# Minibinder variants against bacterial IF-3

The target was translation initiation factor IF-3, a bacterial protein that binds the small ribosomal subunit as protein synthesis begins.

Target sequence: MRVNERIRARTVRVIDSDGKQLGILPIAEALKIAEDRELDLVEVAPNASPPVCKIMDFGKYKYELKKRQKEAKKKQVSFDVKTMELRPFIGEADLGFKLKKAKKWLEDGDKVKILMIFRGRELVHKNKGFDVVNRVIDELSELGIVERKPVFQGRKIEALMSPNRKKEGGKKNGEVKTAKNSKEKV

The site spanned a small sheet near the target's N-terminus and the long, highly charged helix that follows it. The binder was a 66-residue miniprotein whose placement on the target was initially uncertain.

Starting binder: SPDLRVLHFFPENKDGSNTLFFVFIDKNDPLGLVNVYAYGGDEPEIMTLDEFRKKYPDAVEIEFDQ

The predicted pose of the binder on its target:
């Protein structure tokens, strides 16, 4: 991404800091406007004709981008994803056992992937599959939130729930009474 | 690995203004979903990759030289 004097185009379309179009300007005029506002001229669409530039604080943009990139990587590394596999005509007893297990996974800080699988003629009952998935989401709603809504793709419905980690620091695990076990005597 | 890609795009709004968006595409996303952020905005719009390509065909990949 080219910024300020790195921009090679001689003529650019300029978008102001508030998103308003300033029109097509010579590069020297565009740079002057950005400088007068103590901002940067950033080539946000280099492949346009003419290239599109925005007047903005590039440092703030980079900071926001890096921040969100770090947050995205942290979410992927910090969590196990456990799969709750379902069929459209799952019995109440089996559903109960799977719900109990999924609640435990959310309590342990894991994400839960809800996976509804259709086999053969079951595929004609797509609405039943969504009904079961939505019921599972509702049953888990005290312990988790929907990170990804149910999506039908191929022969399956997938959803993702993340745990409600509102109070991680409430546990006094540093007070583990066995930390000074007498077995430590050497 | 290039498993996490960043694209940006700059569509015109109905009022004639433009909003800068950026999107993270993770090939390893367990649901095949993408997050679309408005620059300076709060919450992303979440969609499938196919929905993203259909809605924003002009999105381009960015690289920072810094």
């Amino acid at each position: 991404m080219r910024v300020n004097e790195r921009i090679r185009a001689r003529t650019v379309r300029v978008i102001d800091s508030d998103g308003k179009q300033l029109g097509i300007l010579p590069i020297a005029e565009a740079l002057k406007i950005a400088e007068d506002r103590e901002l940067d001229l950033v080539e946000v669409a280099p492949n346009a004709s003419p290239p599109v530039c925005k007047i903005m604080d590039f440092g703030k943009y980079k900071y926001e981008l890096k921040k969100r990139q770090k947050e995205a990587k942290k979410k992927q590394v910090s969590f196990d994803v456990k799969t709750m596999e379902l069929r459209p005509f799952i019995g109440e007893a089996d559903l109960g056992f799977k719900l109990k297990k999924a609640k435990k996974w959310l309590e342990d800080g894991d994400k839960v992937k809800i996976l509804m699988i259709f086999r053969g003629r079951e595929l004609v009952h797509k609405n039943k599959g969504f009904d079961v998935v939505n019921r599972v989401i509702d049953e888990l709603s005290e312990l988790g939130i929907v990170e990804r809504k149910p999506v039908f793709q191929g022969r399956k419905i997938e959803a993702l729930m993340s745990p409600n980690r509102k109070k991680e620091g409430g546990k006094k695990n540093g007070e583990v009474k066995t930390a000074k076990n007498s077995k430590e005597k050497v | 690995s290039p498993d996490l890609r960043v694209l940006h795009f700059f569509p015109e709004n109905k009022d004639g203004s433009n909003t800068l968006f950026f999107v993270f595409i993770d090939k390893n996303d367990p649901l095949g979903l993408v997050n679309v952020y408005a620059y300076g905005g709060d919450e992303p719009e979440i969609m499938t990759l196919d929905e993203f390509r259909k809605k924003y065909p002009d999105a381009v990949e960015i690289e920072f030289d810094q």

Every structure and binding effect described here was a computed estimate, and none was measured. Mutations always refer to the binder.

## 1. Phe24His and Tyr39Trp

With Phe24His and Tyr39Trp, the binder was predicted to bind more weakly than the starting design, the first running best. A strand position became more polar and a loop aromatic grew larger. Neither design had a dependable placement, so contacts could not explain the loss.

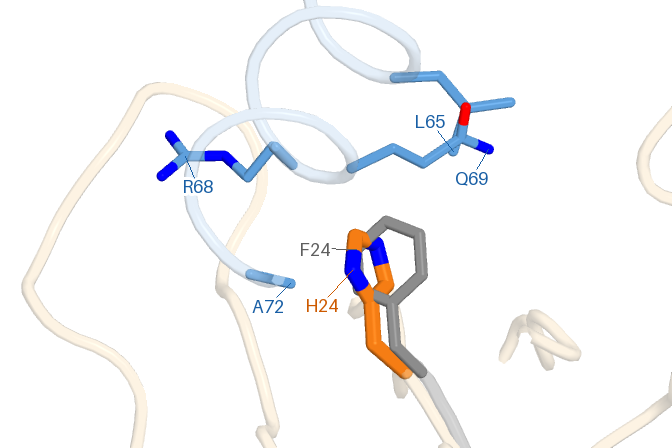
Phe24His near target Leu65, Arg68, Gln69 and Ala72, with the old side chain in gray, the new in orange and target residues in blue. Here and below, any dashes link polar atoms that lie close in one sampled model; only those that persist from model to model count as bonds in the text.

## 2. Ile25Tyr and Asp58Asn

Ile25Tyr with Asp58Asn gave essentially no predicted change from the running best. Adding a ring to the second strand and removing a loop charge left the pose unresolved, and neither mutation was kept.

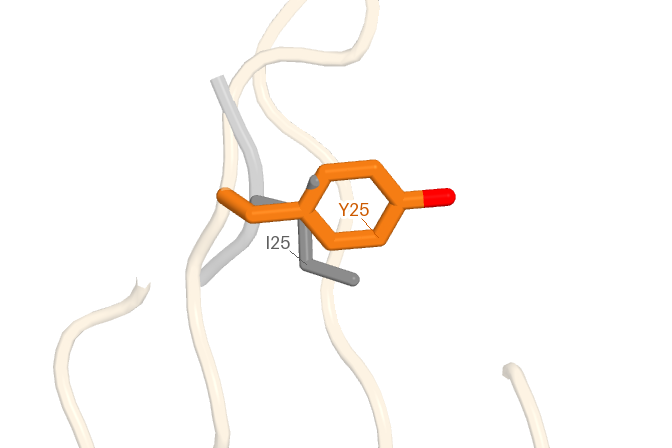
Ile25Tyr, with no target residue near enough to draw.

## 3. Ser17Asn and Tyr37Phe

With the running best as the baseline, Ser17Asn and Tyr37Phe lowered predicted affinity. The second strand gained an amide and the third lost a hydroxyl. A lost hydrogen bond was conceivable, but the pose was too uncertain to show one.

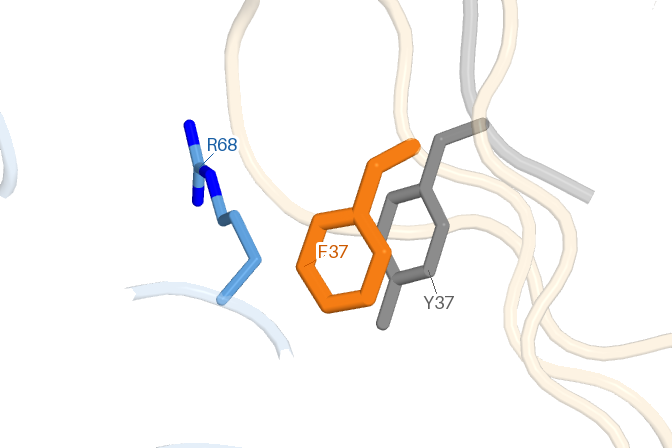
Tyr37Phe beside target Arg68.

## 4. His8Trp and Phe10Tyr

Under His8Trp and Phe10Tyr, modelled binding was worse. Both mutations enlarged rings on the first strand, but with no settled pose, crowding was only a guess.

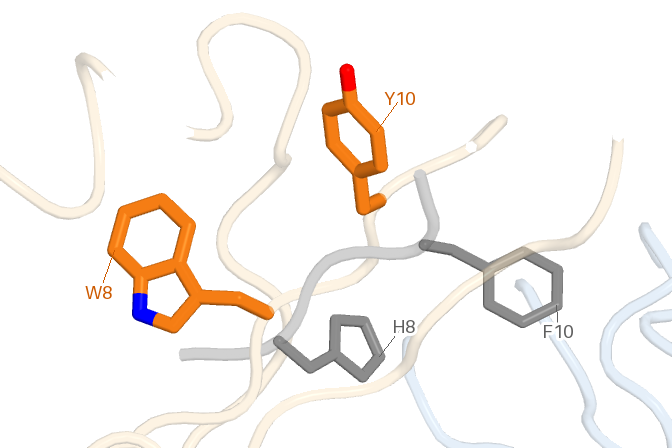
His8Trp and Phe10Tyr, with no target residue within drawing range.

## 5. Asn18Ser

Relative to the running best, Asn18Ser was predicted to bind about the same. Contacts did emerge: on the second strand, Ser18 formed a backbone hydrogen bond with target Gly19 and another hydrogen bond with Gln21. They brought no clear advantage, and the starting design stayed in place.

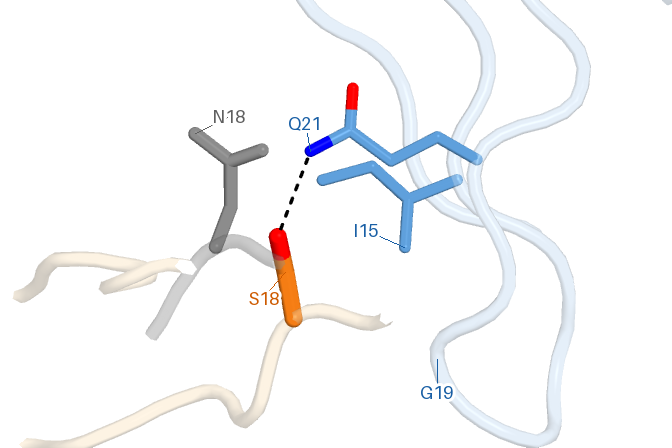
Asn18Ser with target Ile15, Gly19 and Gln21.

## 6. Phe10Ile and Phe22Leu

Predicted engagement with the target faded with Phe10Ile and Phe22Leu. Two strand aromatics became smaller aliphatic residues, possibly giving up packing surface, though no reliable pose showed this.

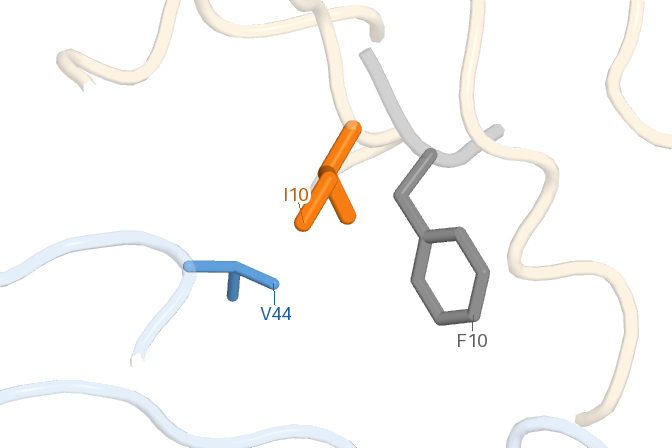
Phe10Ile near target Val44.

## 7. Leu31Asp

The Leu31Asp variant was expected to bind about as strongly as the running best. Where the loop leucine had no defined contacts, aspartate formed a salt bridge with target Lys111 but also sat near the negative Glu147. Attraction and repulsion may have cancelled, and the mutation was set aside.

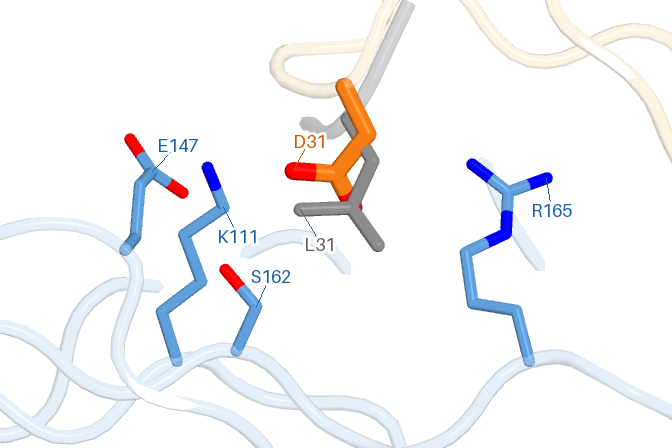
Leu31Asp among target Lys111, Glu147, Ser162 and Arg165.

## 8. Phe10Ile and Tyr39Gln

Phe10Ile with Tyr39Gln was a predicted regression from the running best. Rings were removed from a strand and a loop, and the placement remained ambiguous. Both variants containing Ile10 had lost ground, but each carried a second mutation.

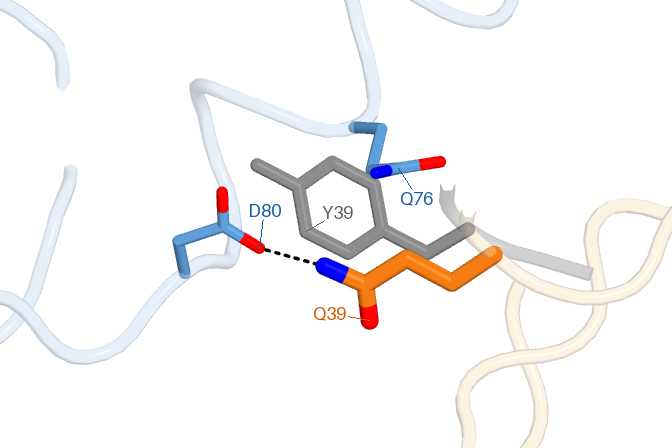
Tyr39Gln near target Gln76 and Asp80.

## 9. Leu31Asn

Leu31Asn raised predicted affinity and became the running best. The binder now had a defined pose, although Asn31 only grazed target Glu147 and Arg148. Like aspartate, asparagine made this loop position polar, but it brought no negative charge near Glu147. That may have separated the two outcomes, since such faint contact explained little by itself.

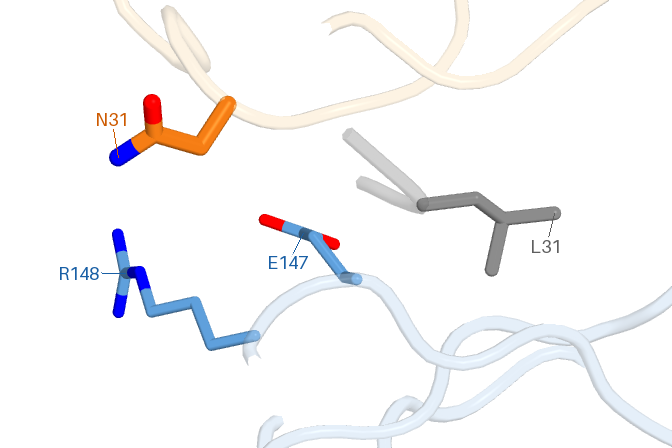
Leu31Asn beside target Glu147 and Arg148.

## 10. Phe22Arg and Gly41Asp

Under Phe22Arg and Gly41Asp, computed binding was far worse. Phe22, on the second strand, had rested against Glu64, Leu65 and Arg68 of the target helix, while the loop backbone at Gly41 had hydrogen-bonded to Arg68. Afterwards the pose was no longer defined. Arginine probably suited that packing surface poorly, and replacing glycine may have strained the loop; either could have been responsible.

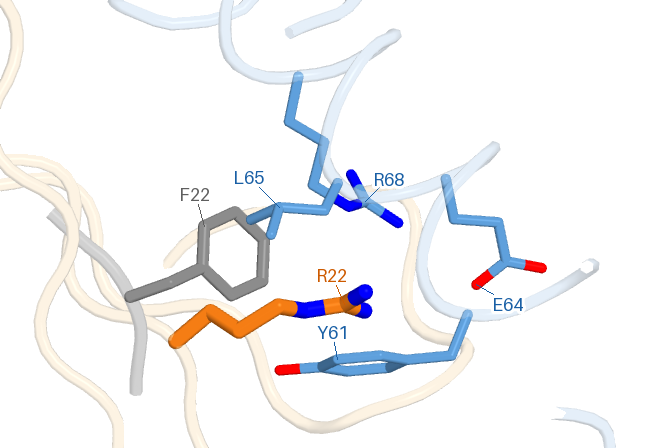
Phe22Arg facing target Tyr61, Glu64, Leu65 and Arg68.

## 11. Asn18Ser and Asn35Arg

Relative to the running best, Asn18Ser with Asn35Arg was predicted to bind better, and both were carried forward. Ser18 kept the asparagine's contacts with target Ile15, Gly19 and Gln21. On the third strand, Asn35 had made no lasting contact, whereas Arg35 lay against target Lys75 despite their like charges.

The pose shifted. Binder Asp26 gained a hydrogen bond to the target's Val77 backbone, and Pro30 settled against the same residue. Binder Leu20, Phe22 and Phe24 lost packing with Met56, Arg68 and Leu65, respectively. Because Ser18 alone had been neutral earlier, the longer reach of Arg35 was a plausible contributor, but it was never tested alone.

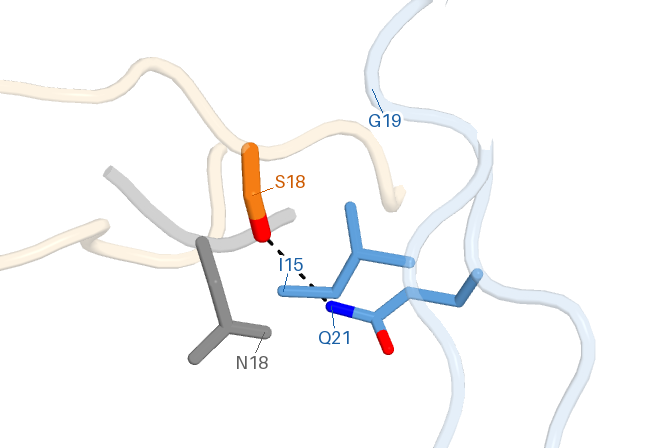
Asn18Ser alongside target Ile15, Gly19 and Gln21.

## 12. Pro11His and Asp29Glu

Predicted engagement intensified greatly with Pro11His and Asp29Glu, making this variant the running best. Neither residue at position 11 held a contact with the target. In the loop, Asp29 had only brushed target Val77, while the longer Glu29 packed against it.

The binder moved again. Its Val6 and His8 met target Leu65, and its Glu12 formed a salt bridge with Arg13. His8 gave up its contacts with Val44, and Ser18 left Ile15. Removing proline may have let the first strand sit more comfortably, but the two mutations' contributions could not be separated.

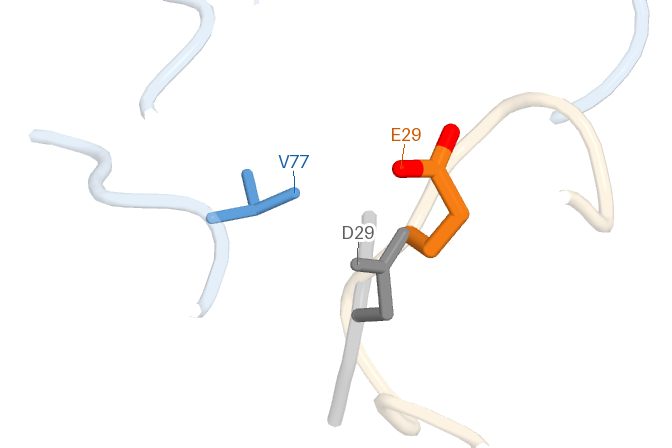
Asp29Glu next to target Val77.

## 13. Asp42Glu

The Asp42Glu variant was predicted to bind about as strongly as the running best and was not retained. Either acid barely reached target Arg68 from this loop. Binder Glu29 lost its packing on Val77 without evident cost, suggesting that this contact was dispensable.

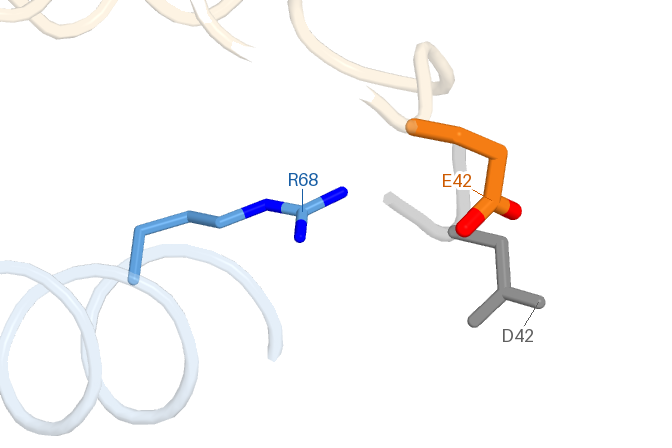
Asp42Glu near target Arg68.

## 14. Ile62Lys

Ile62Lys was a large predicted regression from the running best. Ile62, in the binder's C-terminal loop, had nestled against target Met1 and Val44. With lysine, the binder took a different pose, and Lys62 only skimmed Glu64 and Arg68. The likely cause was a charge replacing a hydrophobic anchor on a nonpolar patch.

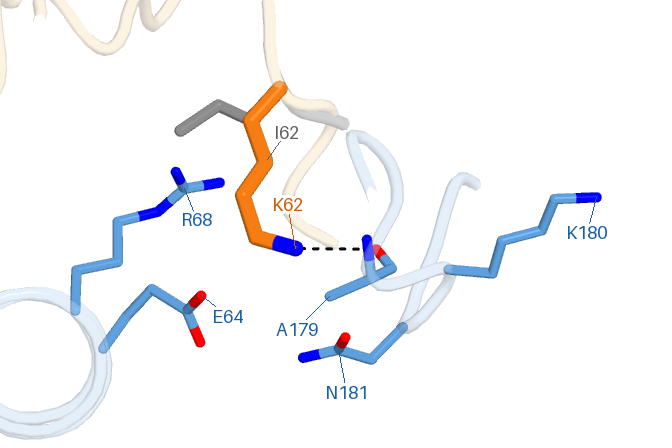
Ile62Lys with target Glu64, Arg68, Ala179, Lys180 and Asn181.

## 15. Phe22Ser and Glu63Pro

Against the running best, Phe22Ser and Glu63Pro lowered expected affinity. Phe22 had covered target Tyr61, Glu64, Leu65 and Arg68, but serine made only glancing contact with Tyr61 and Leu65. In the C-terminal loop, Pro63 preserved the backbone hydrogen bond with target Met1 and added packing on Pro46.

Elsewhere, binder Val6, His8 and Phe64 lost packing with Leu65, Tyr61 and Phe58, respectively. Losing the ring seemed the likelier cause, though proline could also have contributed.

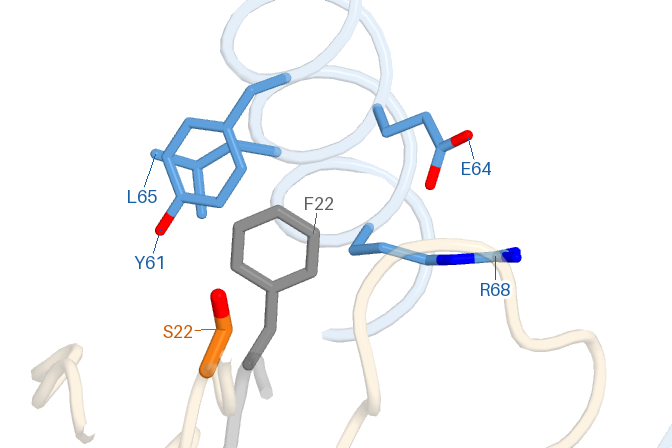
Phe22Ser opposite target Tyr61, Glu64, Leu65 and Arg68.

## 16. Phe10Trp and Arg35Met

Under Phe10Trp and Arg35Met, modelled binding was essentially unaffected, and neither was adopted. Trp10 still packed on target Ile15 and Val44 but exchanged Ala45 and Val52 for Lys54. Binder Ser18 lost its hydrogen bond to Lys54, while Phe64 gained contact with target Lys62. Met35 lay on Ala72 and Lys75 just as arginine had, suggesting that length mattered more there than charge.

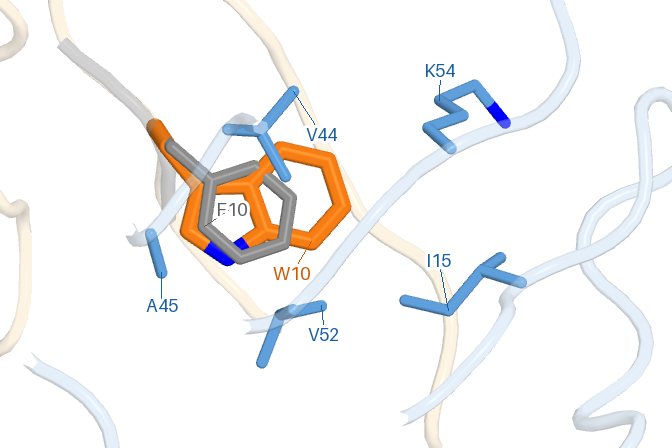
Phe10Trp with target Ile15, Val44, Ala45, Val52 and Lys54.

## The overall best design

Variant 12 was the overall best, carrying Pro11His, Asn18Ser, Asp29Glu, Leu31Asn and Asn35Arg. It had a confidently modelled interface and was predicted to bind far better than the start.

Final binder: SPDLRVLHFFHENKDGSSTLFFVFIDKNEPNGLVRVYAYGGDEPEIMTLDEFRKKYPDAVEIEFDQ

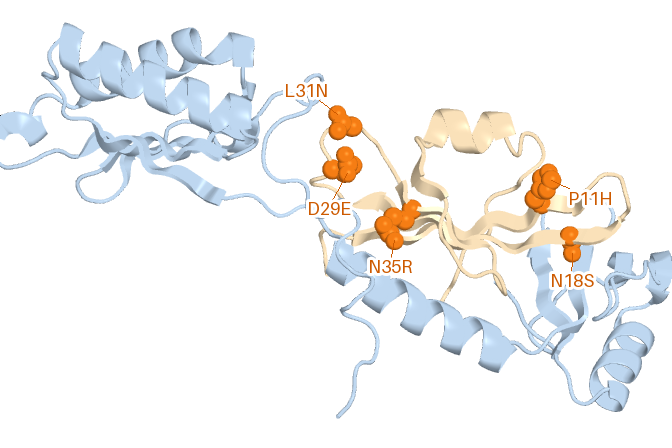
The whole complex, with the target pale blue, the binder pale orange and side chains differing from the start as orange spheres.

## What the predictions favored

The predictions favored nonpolar side chains against the target's sheet and N-terminus. Binder Ile62 on Met1 and Val44 had the clearest support, and a large aromatic at position 10 suited the patch around Ile15 and Val44. Along the target helix, from Phe58 to Ala72, the binder presented the rings of His8, Phe22, Phe24, Tyr37, Tyr39 and Phe64. A long side chain at position 35 reached Lys75, apparently without needing a charge.

Polar contacts bordered this core: binder Glu12 with target Arg13, Ser18 with Lys54, Tyr37 with Glu71, Asp26 with the Val77 backbone, and the Gly40–Gly41 backbone with Glu64 and Arg68. Neutral asparagine was preferred at position 31, although it lay outside the final interface.

The clearest mutation to avoid was lysine at position 62. Replacing Phe22 or Tyr39, putting isoleucine or tyrosine at position 10, and giving Gly41 a side chain were also disfavored, though each was tested only alongside another mutation.